The binder covers a largely helical surface of its target, where leucine, isoleucine and tyrosine side chains lie among charged and polar ones. The target is a rubrerythrin diiron-binding domain-containing protein from a candidate division WOR-3 bacterium, and the binder is a two-helix miniprotein of 67 residues. Every structure and binding outcome here is computed, and nothing has been measured.

Target sequence: MSEDKIVEILNFAMEIEKDGILSYLDIARKTKEISGKNMFITLAQEEVRHYLALEEEVIKLLKEGHSEHIEIPVSLIEKMAPEITKREKRKKGKSELNELDALEIALEQEKKSMEFYKSKMEEVEDENLRVLFKRLYEMEQNHYDLIFAQLDYIKGTGFWFDIPEFSMES

Starting binder: MSRRELVSSIYESILKFKEAVRALEEDMKSDPSDGSDELREILRELRRLYRRLRRIIRILEELESRS

Computed backbone of the complex, before any changes:
Amino acid sequence: MSEDKIVEILNFAMEIEKDGILSYLDIARKTKEISGKNMFITLAQEEVRHYLALEEEVIKLLKEGHSEHIEIPVSLIEKMAPEITKREKRKKGKSELNELDALEIALEQEKKSMEFYKSKMEEVEDENLRVLFKRLYEMEQNHYDLIFAQLDYIKGTGFWFDIPEFSMES
Amino acid sequence: MSRRELVSSIYESILKFKEAVRALEEDMKSDPSDGSDELREILRELRRLYRRLRRIIRILEELESRS
Repeated sequence: MSEDKIVEILNFAMEIEKDGILSYLDIARKTKEISGKNMFITLAQEEVRHYLALEEEVIKLLKEGHSEHIEIPVSLIEKMAPEITKREKRKKGKSELNELDALEIALEQEKKSMEFYKSKMEEVEDENLRVLFKRLYEMEQNHYDLIFAQLDYIKGTGFWFDIPEFSMES
Repeated sequence: MSRRELVSSIYESILKFKEAVRALEEDMKSDPSDGSDELREILRELRRLYRRLRRIIRILEELESRS
């Protein structure tokens, strides 16, 4: 696989993360319920860290001619994953109709990101890039699960659920 | 993808992030209590991203000027 092709793949990944950042920030600004607003801000923060990791790979490749192992630390949403799957959730503020639409948009965005990273981790020949894309794929799965759990809860109750301050399993 | 195309893509991203930072700053001026800890943190992260992207453009421009 050529350097030009790898740069193209990395740049497209960066564009996906950029669109995610901007979308989550716009949704967060329009979300009045604090638990929901903070959920979207947290999602945006994680997408910024994804963007920074991809940018680091691009720069290393262009300056040094090879990839490097890029480690992304365990995130808040990953620490929350066990709590997200639990049956019992703490009811918070009442949802608005337009917030359901935003959650559906967010869910579709995460699905597209997951499909991209899954496809590219199978396509790239470079082991460092494969590991990075697998890591990003797994993080986007956690984003999808969080958004899905929130949407499902709101559809059943009309209320947002709390985002825990820390994972009980971290 | 050519380096010129990459520079153009990054430059457009900087403009979009800059617009987002301005919108968040205006929100904080209008309502300083509005989700303030999380908003302050994402603003710090966006400014860091911003500085790195400007640095990348400089690196790419310097590499091109040496050829």

Each step mutates the best design so far and is compared with it. Mutated residues always belong to the binder.

Step 1 is L53→A + I56→L in helix 2, where L53 rests on target Y51 and I56 on target E55 and I59. The variant is predicted to be a compromised binder. A53 makes a backbone hydrogen bond to target E55, and L56 adds target V58. Losing the leucine against the tyrosine may outweigh both.

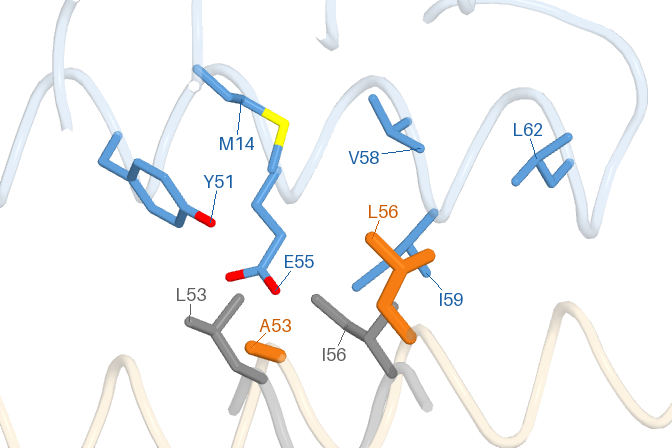
L53→A + I56→L near target Y51, E55, V58 and I59, with old side chains gray, new ones orange and target residues blue. Each close-up shows one of several predicted models, with close polar atoms joined by dashes; only those that persist from model to model count as bonds in the text.

Step 2 is L6→P + R52→H. L6, in helix 1, touches target N11, and R52 forms a salt bridge with target E55. The pair produces a large predicted loss in binding, and no reliable pose emerges. Proline may disrupt the helix, while histidine is a poor substitute in a salt bridge.

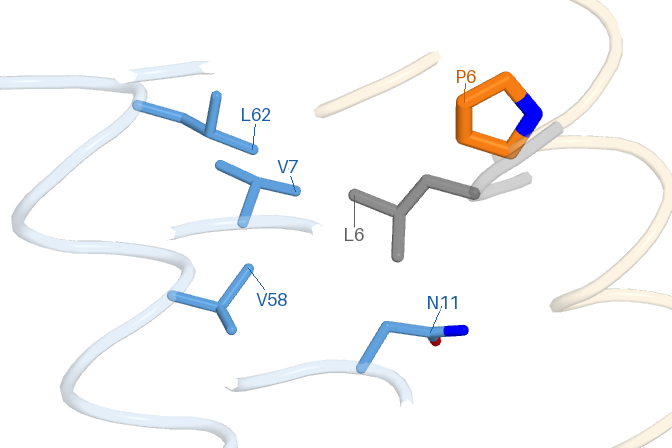
L6→P, overlaid on the earlier pose, near target V7 and N11.

Step 3 is S13→A + L53→A. S13 grazes target K18 and Y51, and L53 lies on that tyrosine. Modelled binding appears diminished. A13 settles against target K18, but A53 only brushes target E55. Both L53→A variants lose the tyrosine contact, a plausible shared cause.

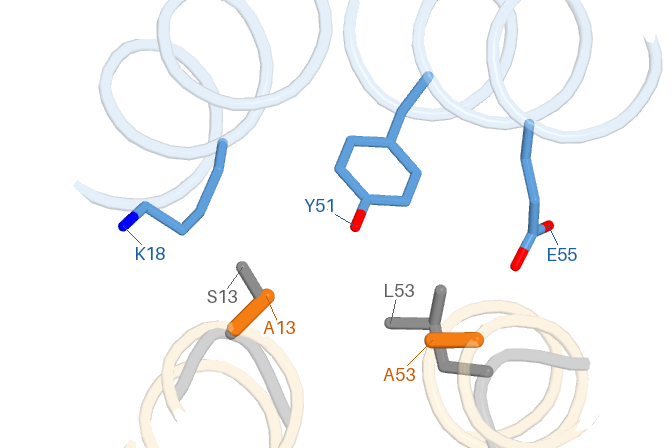
S13→A + L53→A with target K18, Y51 and E55.

Step 4 is F17→Q + A23→Q in helix 1. F17 sits among target K18, I21, L22 and Y51, and A23 meets target R29. Affinity is estimated to be far lower than that of the best design so far. The binder cannot be placed confidently, perhaps because polar glutamine suits the ring's largely nonpolar pocket poorly.

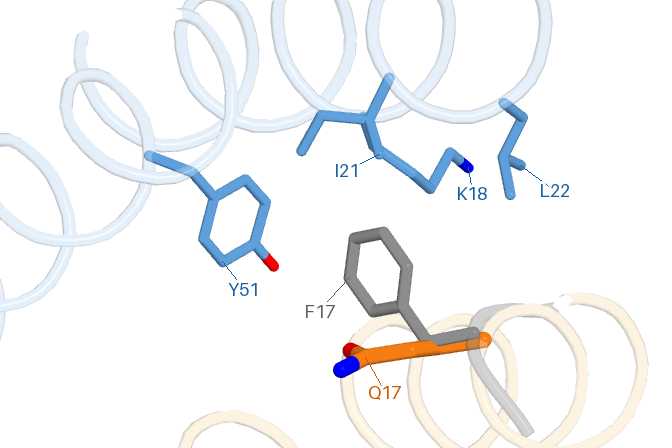
F17→Q, overlaid on the earlier pose, among target K18, I21, L22 and Y51.

Step 5, F17→M + D34→Q, replaces the same ring and a loop aspartate paired with target K37. The variant behaves as a weaker binder in the prediction. M17 keeps target K18, I21 and Y51 but loses L22, and Q34 forms no salt bridge. Either loss could matter, as could the loosened contacts of binder M1 and S9.

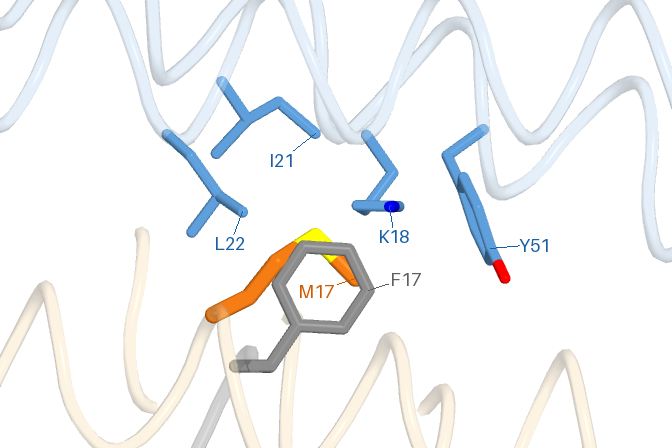
F17→M among target K18, I21, L22 and Y51.

Step 6, F17→Q + R52→K, changes the pocket phenylalanine and the arginine paired with target E55. It produces a large loss in computed binding, with no dependable pose. Lysine keeps the charge, so suspicion falls again on glutamine, although it is never tested alone.

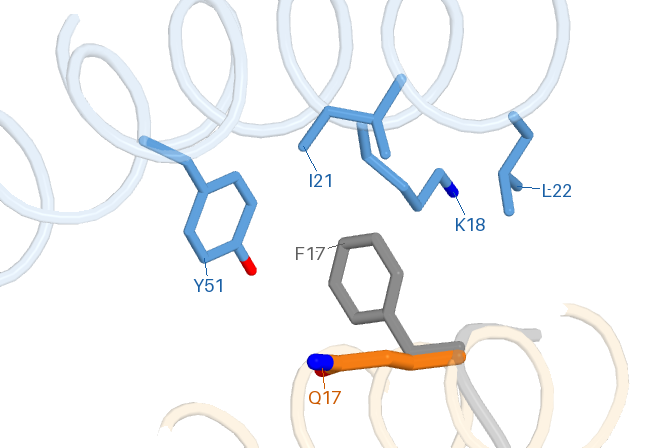
F17→Q, superimposed on the earlier pose, with target K18, I21, L22 and Y51.

Step 7 is A23→L + L53→M, at residues touching target R29 and Y51 respectively. Predicted binding appears reduced. Both contacts survive and M53 also reaches target K18, but binder F17 loses target Y51. The methionine may disturb the packing around the tyrosine.

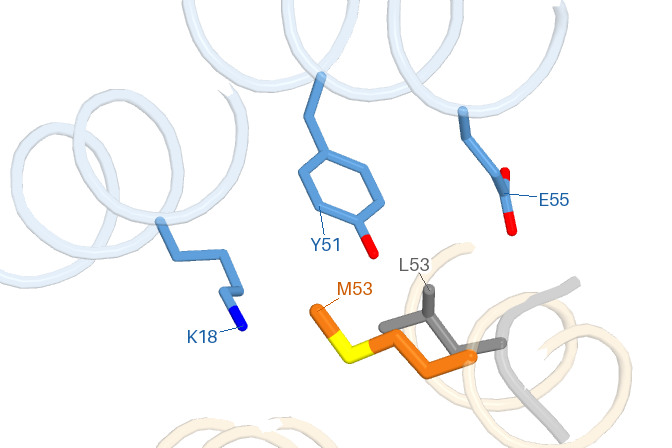
L53→M with target K18, Y51 and E55.

Step 8 is K16→I + L49→M. K16 leans on target L22, and L49, in helix 2, on target V48, Y51 and L52. Estimated affinity is lower. The new residues keep these partners and M49 adds target I21, yet binder F17 loses target L22 and binder I42 loses target I41. This suggests a poorer fit nearby.

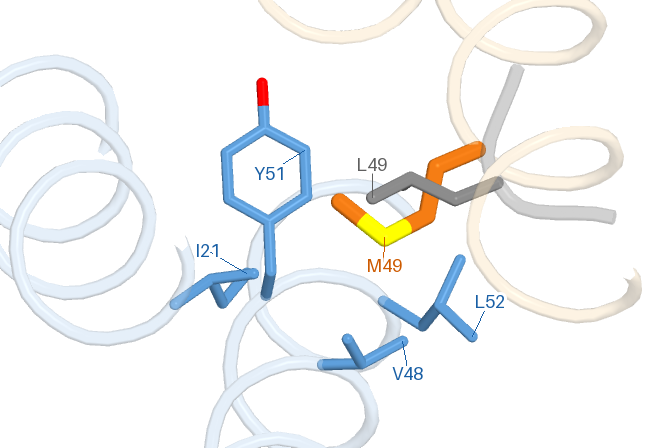
L49→M with target I21, V48, Y51 and L52.

Step 9 is L6→E + K16→R, where the old side chains meet target N11 and L22 respectively. The variant is modelled as a severely compromised binder. Without a trustworthy pose, contacts cannot explain this, though a charge in place of the interface leucine may be costly.

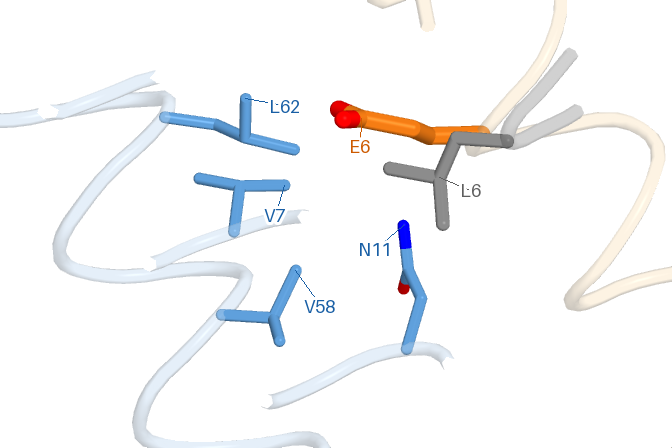
L6→E near target V7, N11, V58 and L62.

Step 10 is F17→Y + A20→S. F17 occupies its pocket, while A20 skims target L22 and L25. The mutations produce a steep predicted loss in binding, and the pose is unresolved. Each adds a hydroxyl, which may be hard to accommodate against nonpolar side chains.

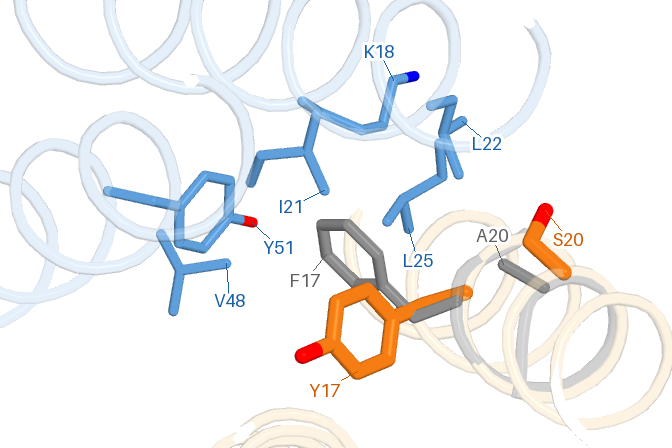
F17→Y + A20→S, overlaid on the earlier pose, near target I21, L22, L25 and Y51.

Step 11 is S13→D + F17→W. Both old residues meet target K18 and Y51, the serine only lightly. Computed binding appears greatly diminished, with no reliable placement. Tryptophan may be too large for the pocket, but the aspartate could also contribute.

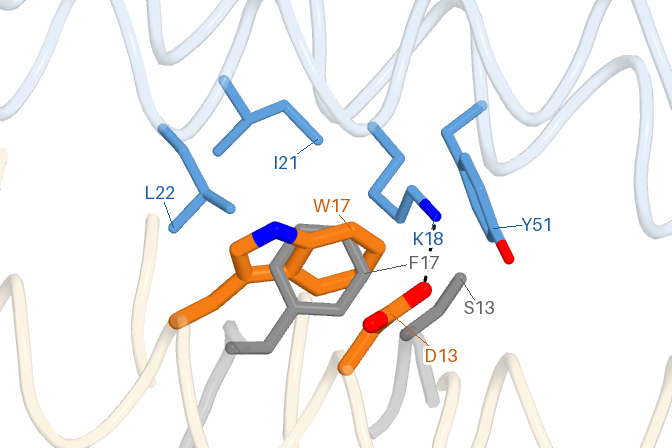
S13→D + F17→W with target K18, I21, L22 and Y51.

Step 12, still from the starting design, is A23→L + E38→L. A23 touches target R29, and E38, in helix 2, lies on target N38 and I41. Affinity is estimated to be higher, and both mutations are carried forward. The leucines keep the same partners. Binder S13 and E41 gain hydrogen bonds to target K18 and Q45 respectively, while binder D34 loses its salt bridge. Leucine plausibly suits target I41 better than glutamate does, but neither mutation is isolated.

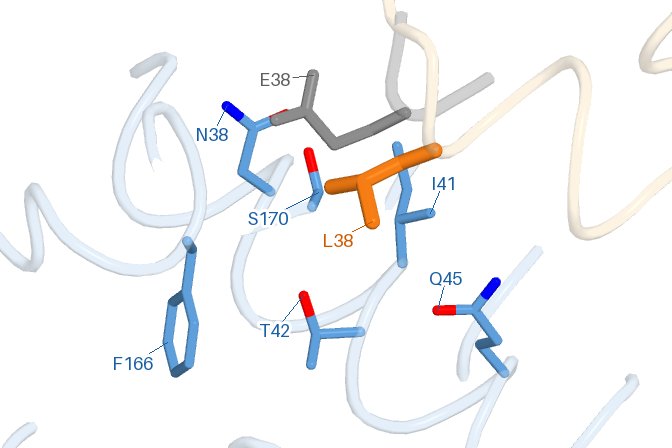
E38→L near target N38, I41, T42 and F166.

Step 13 is S13→D + I59→M. S13 now hydrogen-bonds to target E15 and K18, and binder I59 touches target I59, L62 and K63. The variant is predicted to be a poorer binder. The pose shifts, and M59 only grazes target K63. D13 bonds to target K18 and Y51 but lies close to target E15, so repulsion may add to the lost packing.

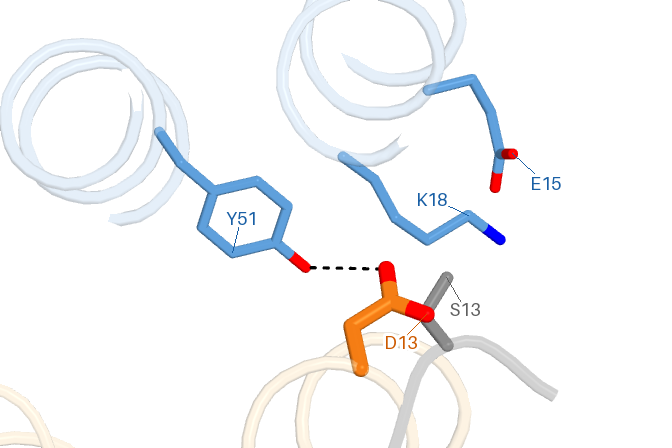
S13→D with target E15, K18 and Y51.

Step 14 is K16→Q + L60→M, at residues resting on target L22 and L62 respectively. It produces essentially no net change in predicted binding and is not kept. Both contacts persist, and Q16 adds a hydrogen bond to target K18. The preserved packing probably explains the tolerance.

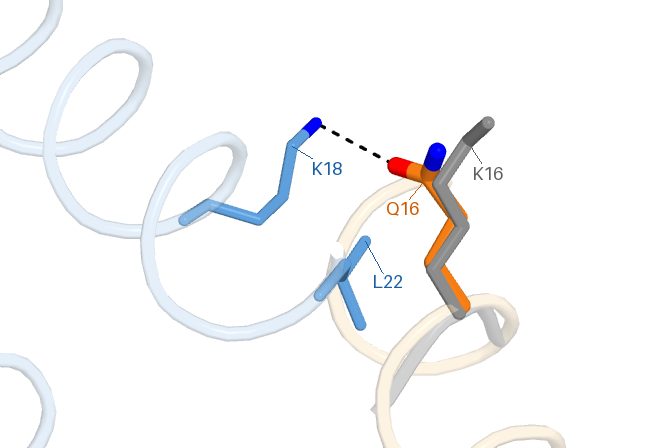
K16→Q with target K18 and L22.

Step 15 is L49→I + L53→R. L49 touches target V48 and Y51, and L53 target Y51 and E55. Modelled binding appears diminished. I49 adds target L52, and R53 makes a hydrogen bond to target Y51 and a salt bridge to target E55. However, binder L6, S13 and R55 lose contacts, and the new bonds may not repay the cost of partly burying a charge.

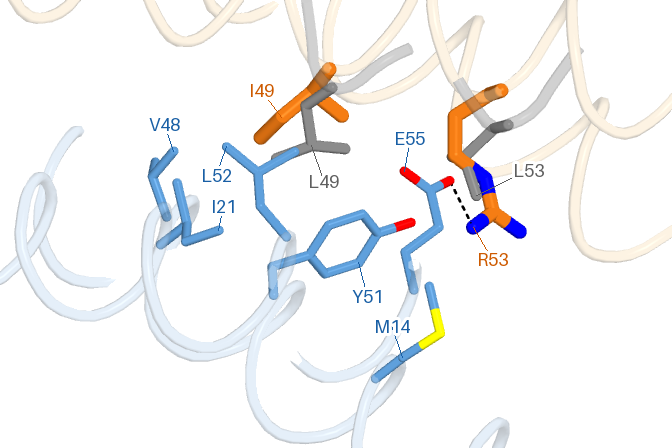
L49→I + L53→R with target V48, Y51, L52 and E55.

Step 16 is S9→Y + R48→I. S9 hydrogen-bonds to target E15, while R48 scarcely reaches target L52. Estimated affinity is close to that of the best design so far, which stays unchanged. Y9 lies against target N11 and E15, perhaps trading the bond for packing, and I48 has no lasting target contact.

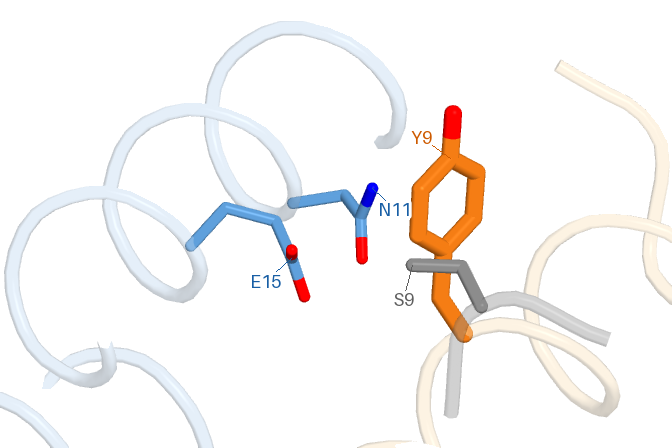
S9→Y with target N11 and E15.

Step 17 is R52→M + I56→W. R52 touches target L52 and pairs with target E55, and I56 lies on target E55, V58 and I59. The variant is computed to be a much weaker binder. The packing partners remain, but the salt bridge disappears, as do the bonds from binder E41 to target Q45 and R49. Lost charge pairing and added bulk are both plausible causes.

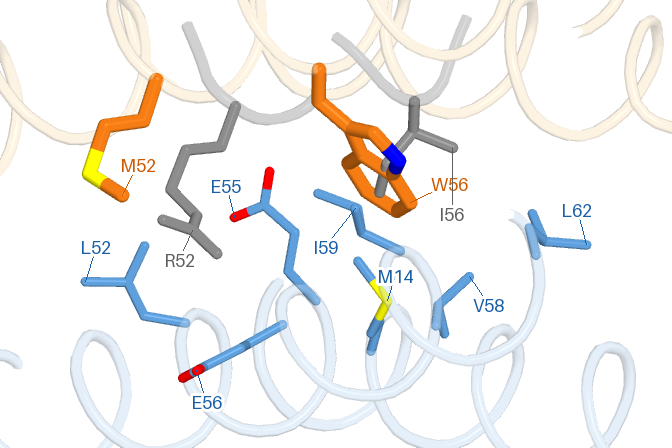
R52→M + I56→W with target L52, E55, V58 and I59.

Step 18 is E41→K + E45→D in helix 2. Both glutamates form salt bridges with target R49, and E41 also bonds to target Q45. The pair leaves predicted binding about the same and is not adopted. K41 only brushes target Q45, while D45 hydrogen-bonds to it. These salt bridges seem to contribute little.

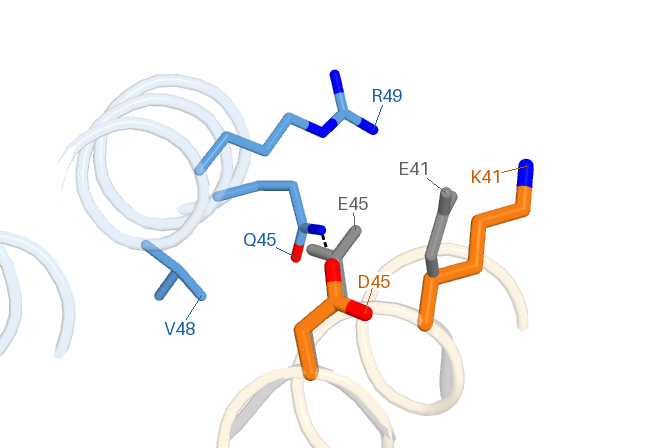
E41→K + E45→D with target Q45, V48 and R49.

Step 19 is A20→M + L39→V. A20 hardly reaches target L22 and L25, and L39 rests on target I41. Predicted binding appears enhanced, and both mutations are kept. M20 lies across target L22, L25 and D26. V39 mostly withdraws from target I41, which binder I42 now touches. Methionine probably fills space that alanine leaves open, though its effect is not separated from the valine's.

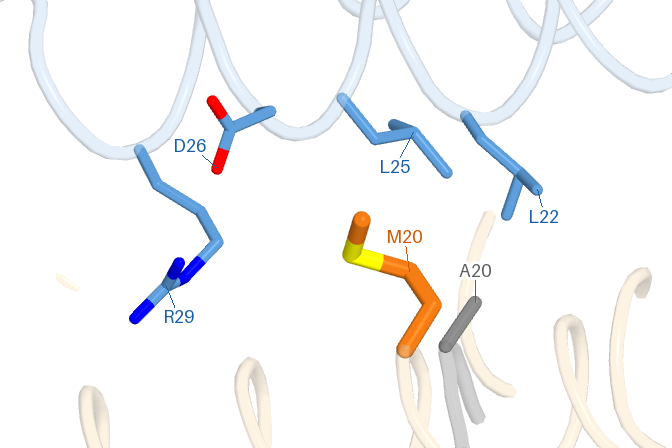
A20→M with target L22, L25, D26 and R29.

The best design overall carries A20→M + A23→L + E38→L + L39→V. It is predicted to bind better than the start, and its interface is modelled with confidence.

Final binder: MSRRELVSSIYESILKFKEMVRLLEEDMKSDPSDGSDLVREILRELRRLYRRLRRIIRILEELESRS

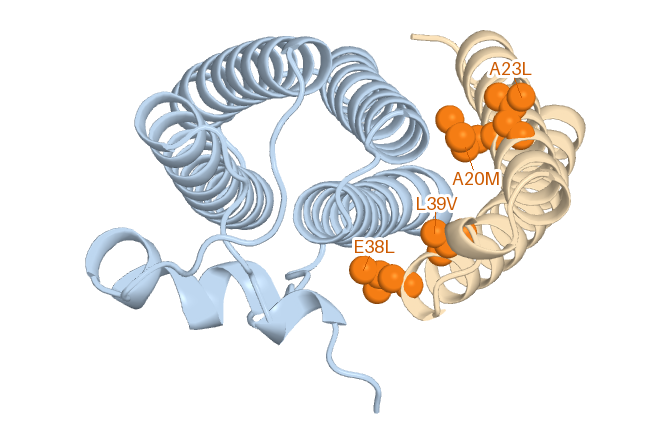
The final complex, with the target pale blue, the binder pale orange and the side chains that differ from the start as orange spheres.

The predictions favor a binder with a closely fitted nonpolar center. Phenylalanine at binder position 17 suits the pocket of target K18, I21, L22 and Y51. Every variant with glutamine, tyrosine or tryptophan there fares far worse, and the one with methionine also falls behind. Leucines at binder 49 and 53 are preferred around target Y51, along with leucine at 6, isoleucine at 56 and an arginine at 52 to pair with target E55.

The predicted gains accompany nonpolar side chains toward the binder's loop end: methionine at 20 over target L22 and L25, and leucines at 23 and 38 against target R29 and I41, with valine accepted at 39. Binder positions 9, 41, 45, 48 and 60 tolerate the changes tried, and 16 accepts glutamine. The predictions disfavor proline or glutamate at binder 6, aspartate at 13 beside target E15, and added polarity or bulk in the center, even where new contacts form. Because all the mutations come in pairs, each single-position preference remains an inference.